Interviewer: The target is a DUF4296 domain-containing protein from Cytophaga, possibly just one domain of it.

Target sequence: MNYFKLITLACICALFSCGQKSSLDEKPADLLTEEQMTTILVDIHITESALSLKNYNRDSSLTLYAGYKKEIFKEHQITEEQFKSSYDYYSKHAALFNHIYEVVIDSIAAKEAKGQL

Starting minibinder: SEKEEQGLQLFILGLKLLFKPLIKAKRAKTKEEKEEAKKEAEEVYDEVMANSKYMLDYQKYAIKKLFKLVVRVAEQ

Here is the predicted structure of the unmutated complex.
Amino acid sequence: MNYFKLITLACICALFSCGQKSSLDEKPADLLTEEQMTTILVDIHITESALSLKNYNRDSSLTLYAGYKKEIFKEHQITEEQFKSSYDYYSKHAALFNHIYEVVIDSIAAKEAKGQL
Amino acid sequence: SEKEEQGLQLFILGLKLLFKPLIKAKRAKTKEEKEEAKKEAEEVYDEVMANSKYMLDYQKYAIKKLFKLVVRVAEQ
Repeated sequence: MNYFKLITLACICALFSCGQKSSLDEKPADLLTEEQMTTILVDIHITESALSLKNYNRDSSLTLYAGYKKEIFKEHQITEEQFKSSYDYYSKHAALFNHIYEVVIDSIAAKEAKGQL
Repeated sequence: SEKEEQGLQLFILGLKLLFKPLIKAKRAKTKEEKEEAKKEAEEVYDEVMANSKYMLDYQKYAIKKLFKLVVRVAEQ
């Protein structure tokens, strides 16, 4: 009798865990589009690279980088949590992630050609 | 797989390390600064490609494309 209840509880936990993991590993409800991810990543990489040219000490660089990230997320009207969950999703899907970064490179090349770097 | 993840991580690192010399080359005001950016890009490219065993072909192509852009900008 307790053995049957233990089996039932284990089945419920397995279903809950499977469903929860599937939901967490699948597309977040607020997933950024590939175009949004691309635009945001372009801004992050340009800003990070520009900051690295100025030879700030490590603590100053971290502070400035964190400030720029907040401004980038504000400009795109997203939260840090939304960006992190979207990044995590795409990073687990190699074909999507590689395509996003291919477009990032093309976007940076286009900005260079327009004199916008 | 673990090999695919290693290739992906090297790909992302290679891109990050090439964006810096790209911006340096674009913002350079002297021939010496442009040559420094080109040399940095060459060193990054050589190291990435020497360790690219697990990178996919289109990842390698993307790295090469970015590297060629840095060189072109540095030679202007």

Designer: Every structure and binding outcome here is computed, not measured.

Interviewer: The first round makes Q9N, in the binder's first helix. What happens?

Designer: It is predicted to strengthen binding, so it becomes the parent, the design that new mutations build on. Neither glutamine nor the shorter asparagine keeps steady contact with the target, so the contacts don't explain the gain.

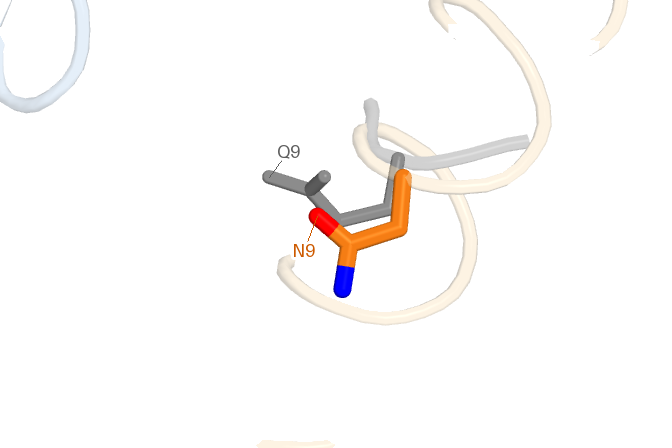
Q9N, with the old side chain gray and the new one orange; target residues, blue in these close-ups, are too distant to appear. Each close-up shows one of several predicted models, with close polar atoms joined by dashes; some don't hold up in repeat predictions, and the text doesn't count them.

Interviewer: And Y58E, in the third helix?

Designer: Another predicted gain, and it is carried forward. The tyrosine packs against the target's N98 and hydrogen-bonds to it, while glutamate keeps only the packing. That bond looks dispensable, and perhaps a bulky ring fits this spot poorly.

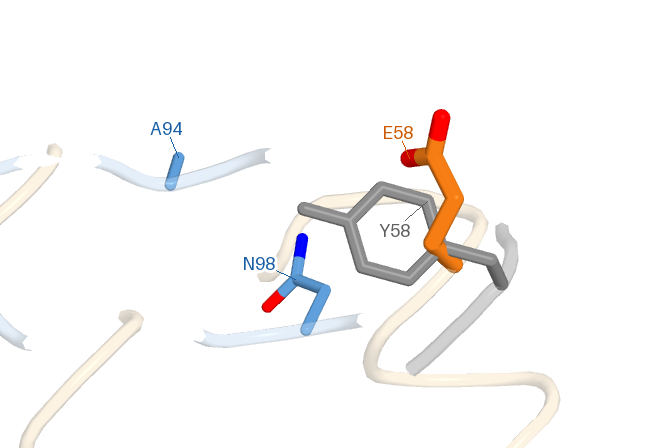
Y58E beside the target's A94 and N98.

Interviewer: What does E40Q do in the second helix?

Designer: Predicted binding stays about the same, so the parent stands. The mutation removes a negative charge where neither side chain has lasting contact with the target.

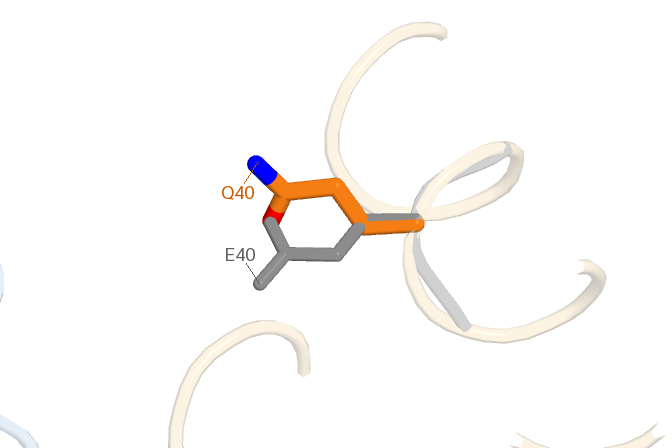
E40Q, with no target residue close enough to draw.

Interviewer: What about E35A, in the same helix?

Designer: The model sees no real difference, and E35 stays. Alanine removes both charge and bulk, but it sits off the interface, as the glutamate does.

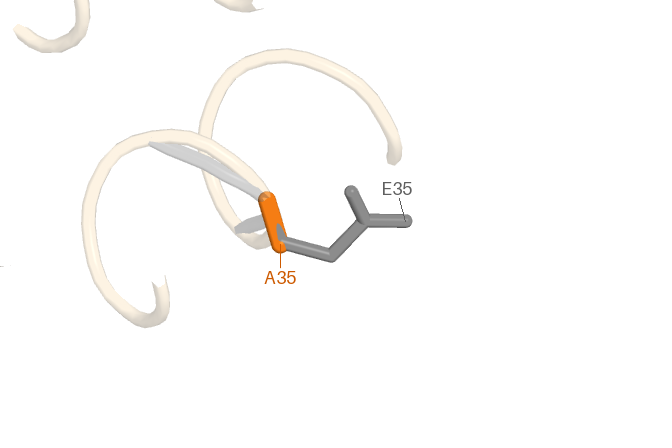
E35A, with the old binder overlaid on the new pose and no target residue nearby.

Interviewer: How does K68N fare in the third helix?

Designer: It is neither more nor less likely to bind, by the model, and is set aside. Neither the charged lysine nor the neutral asparagine steadily engages the target.

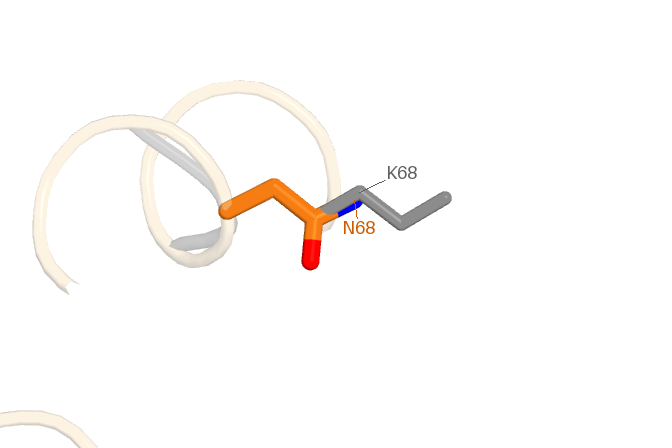
K68N, with no target residue in range.

Interviewer: And K24R, back in the first helix?

Designer: The prediction holds level, so K24 remains. Both residues lie against the target's L53. Each has a long hydrocarbon stretch below its charged tip, which is probably what the leucine needs.

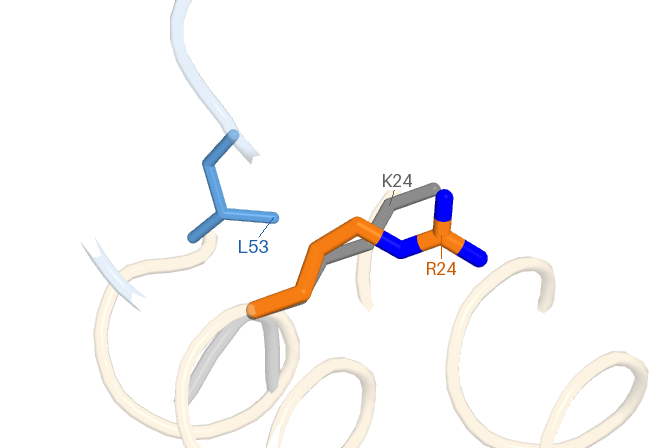
K24R next to the target's L53.

Interviewer: This round pairs R27M in the first helix with K65R in the third. The result?

Designer: Together they leave predicted binding about unchanged, and neither is kept. Methionine cannot make R27's hydrogen bond to the backbone of the target's L117. Arginine at 65 preserves the salt bridge to the target's D106 but gives up packing on I105.

Elsewhere, the binder's K20 gains a backbone hydrogen bond to S49, K26 replaces L22 against L117, and L15 leaves I105. These shifts may offset one another.

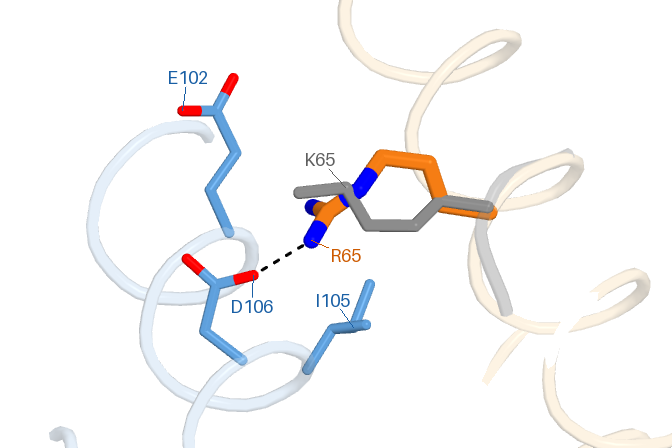
K65R near the target's E102, I105 and D106.

Interviewer: What if the mutation is K65Y instead?

Designer: There is no predicted gain or loss, and lysine stays. Tyrosine makes the opposite trade, keeping the packing on the target's I105 and losing the D106 salt bridge. The binder's E58 also ends up near the target's like-charged E102. Neither of the lysine's contacts seems essential alone.

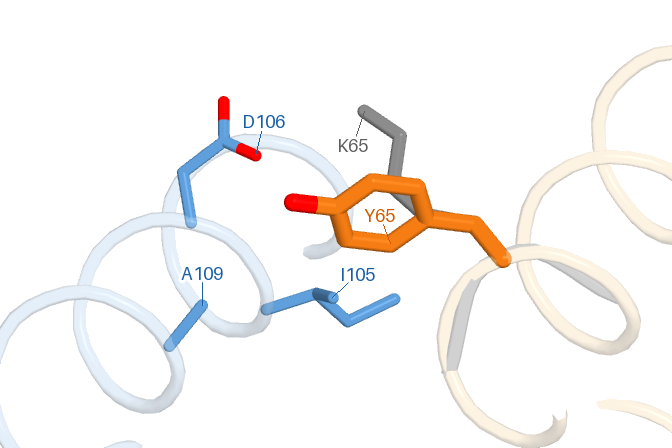
K65Y near the target's I105, D106 and A109, with the old binder overlaid on the new pose.

Interviewer: Now P21L in the first helix, together with A62L in the third?

Designer: This design is more likely to bind, by the model, and becomes the parent. A62 only grazes the target's I105, whereas leucine reaches N98, E102 and I105. The binder's F19 also picks up I105, and K20 forms its backbone hydrogen bond to S49, though E58 sits near E102's negative charge.

Position 21 has no steady target contact either way, but proline lacks the amide hydrogen that helices use for bonding, so replacing it may settle the helix. This round cannot divide the credit.

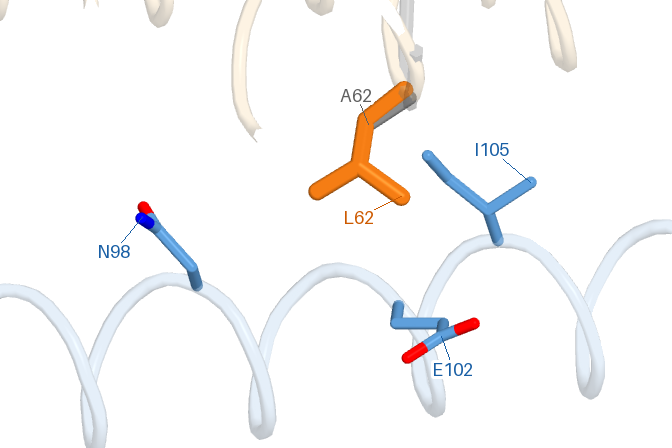
A62L against the target's N98, E102 and I105.

Interviewer: What comes of K20I, in the first helix?

Designer: Much the same predicted binding, so the parent is unchanged. Isoleucine keeps the backbone hydrogen bond to the target's S49 and the packing on S52 and L53, and adds packing on S49. The lysine's charge appears unnecessary.

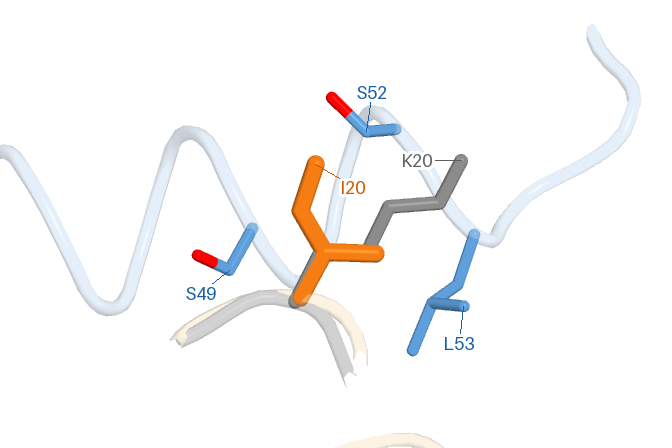
K20I among the target's S49, S52 and L53.

Interviewer: And E58A?

Designer: It makes no real predicted difference, and E58 is retained. Alanine relieves the like-charge pairing with the target's E102 but loses most of the contact with N98. Those effects may cancel, or the earlier gain may owe more to removing tyrosine than to adding glutamate.

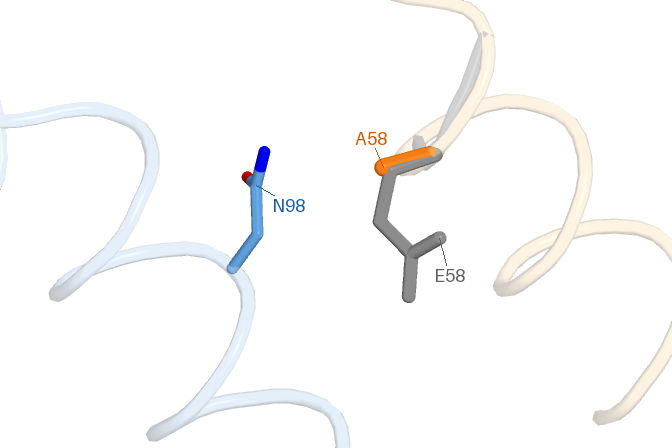
E58A beside the target's N98, with the old binder overlaid on the new pose.

Interviewer: How does K20L compare with the parent?

Designer: They are about even in the model, so K20 stays. Leucine keeps the backbone bond and the contact with the target's L53, but packs on S49 in place of S52. The binder's I23 shifts from I46 to L117, while F11 and I12 come off Y101, so this hydrophobic face seems to tolerate some rearrangement.

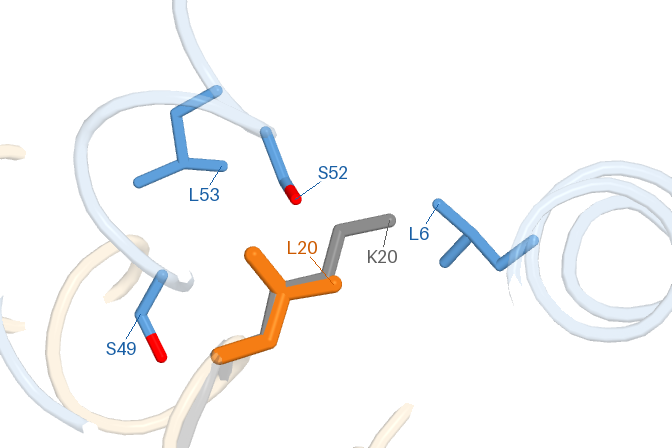
K20L with the target's L6, S49, S52 and L53, the old binder overlaid on the new pose.

Interviewer: N9Q and L62A restore two starting residues. What follows?

Designer: Predicted binding is roughly unchanged, and the parent stands. Position 9 still has no steady target contact. Alanine at 62 gives up the packing on the target's N98, E102 and I105, barely brushing the last, and the binder's K65 loses a salt bridge it makes to E102 in the parent. That casts doubt on how much either N9 or L62 contributes here.

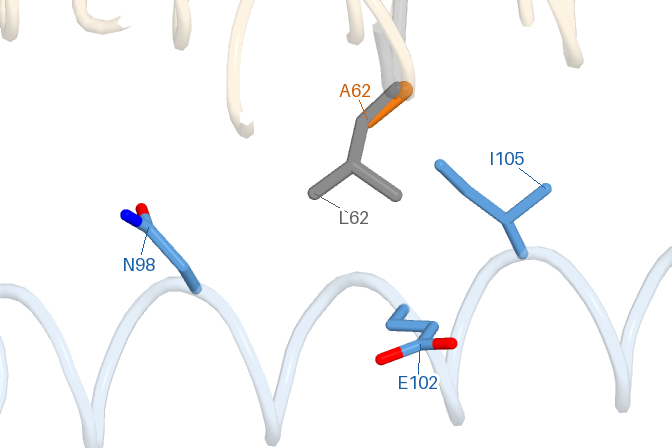
L62A facing the target's N98, E102 and I105.

Interviewer: What about I12V, in the first helix?

Designer: The model rates it about equal, and I12 is kept. Isoleucine touches the target's F97 and Y101, while valine, one carbon smaller, reaches only F97. A hydrophobic contact with that ring may be enough.

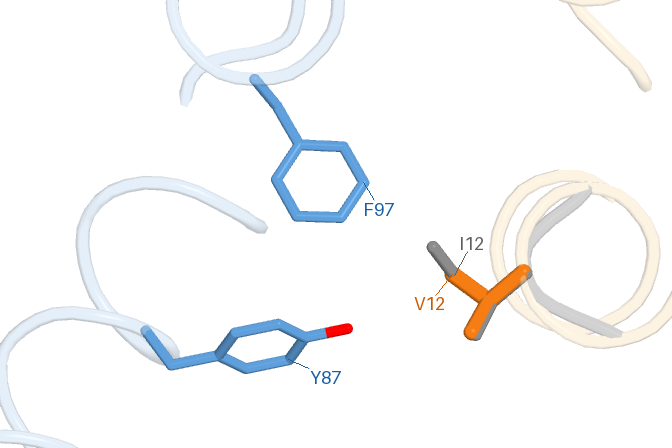
I12V near the target's Y87 and F97, with the old binder overlaid on the new pose.

Interviewer: And Y54N, in the loop before the third helix, combined with L62A?

Designer: No predicted change to speak of, so neither is adopted. Neither residue at 54 holds onto the target. Alanine at 62 again sheds the leucine's packing, and K65's bridge to the target's E102 goes too. This hints that P21L matters in the earlier paired gain, though no variant isolates it.

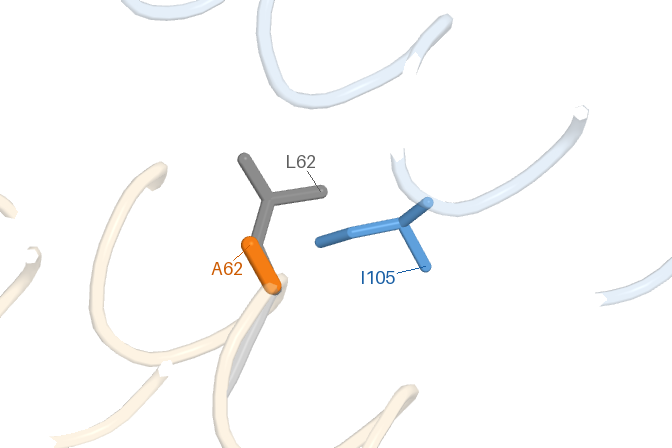
L62A by the target's I105, with the old binder overlaid on the new pose.

Interviewer: What does L56Y do in that loop?

Designer: It leaves the prediction about where it is, and L56 stays. Leucine skims the target's A94 and N98, while the larger tyrosine rests properly on A94. Extra contact at this edge brings no evident benefit.

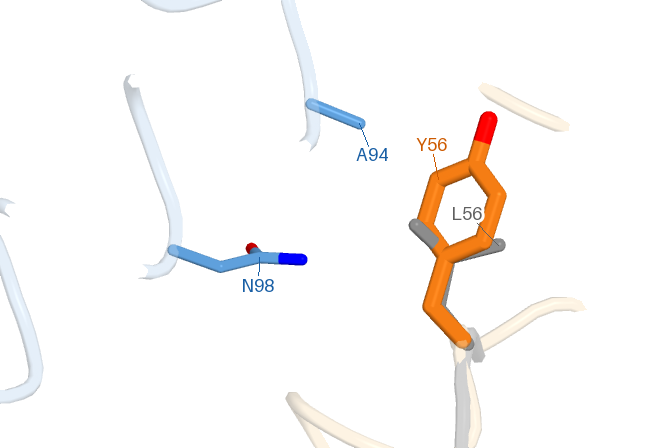
L56Y near the target's A94 and N98.

Interviewer: Which design comes out best overall?

Designer: The parent carrying Q9N, P21L, Y58E and A62L. By the model, it is far more likely to bind than the start, and its interface is predicted with confidence.

Final sequence: SEKEEQGLNLFILGLKLLFKLLIKAKRAKTKEEKEEAKKEAEEVYDEVMANSKYMLDEQKYLIKKLFKLVVRVAEQ

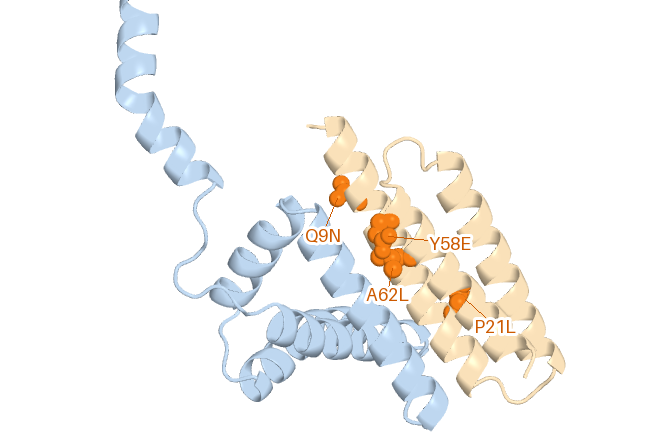
The final complex, with the target pale blue, the binder pale orange and the side chains that differ from the start as orange spheres.

Interviewer: So what does this target want from a binder?

Designer: The predictions favor hydrophobic side chains along two helices. In the first, the binder's L8, F11, I12 and L15 cover the target's aromatic F97 and Y101. F19 meets H45, V104, I105 and I108, I23 meets I46, S49 and L53, and L22 meets L117. In the third, L62 and L66 lie on I105, and L69 on A109. Most of these are never mutated, so their importance is inferred from the structure.

Polar partners complete the interface: the binder's K26 with E112, Q59 with N98, K65 with E102 and D106, and R27 with L117's backbone. Position 20 accepts lysine or a branched hydrophobic residue, 24 lysine or arginine, and 12 isoleucine or valine.

The predictions favor avoiding tyrosine at 58, where glutamate and alanine do about equally well, and, more tentatively, proline at 21 within the first helix. They offer little reward for the surface changes at 35, 40 and 68, or for added bulk at 56.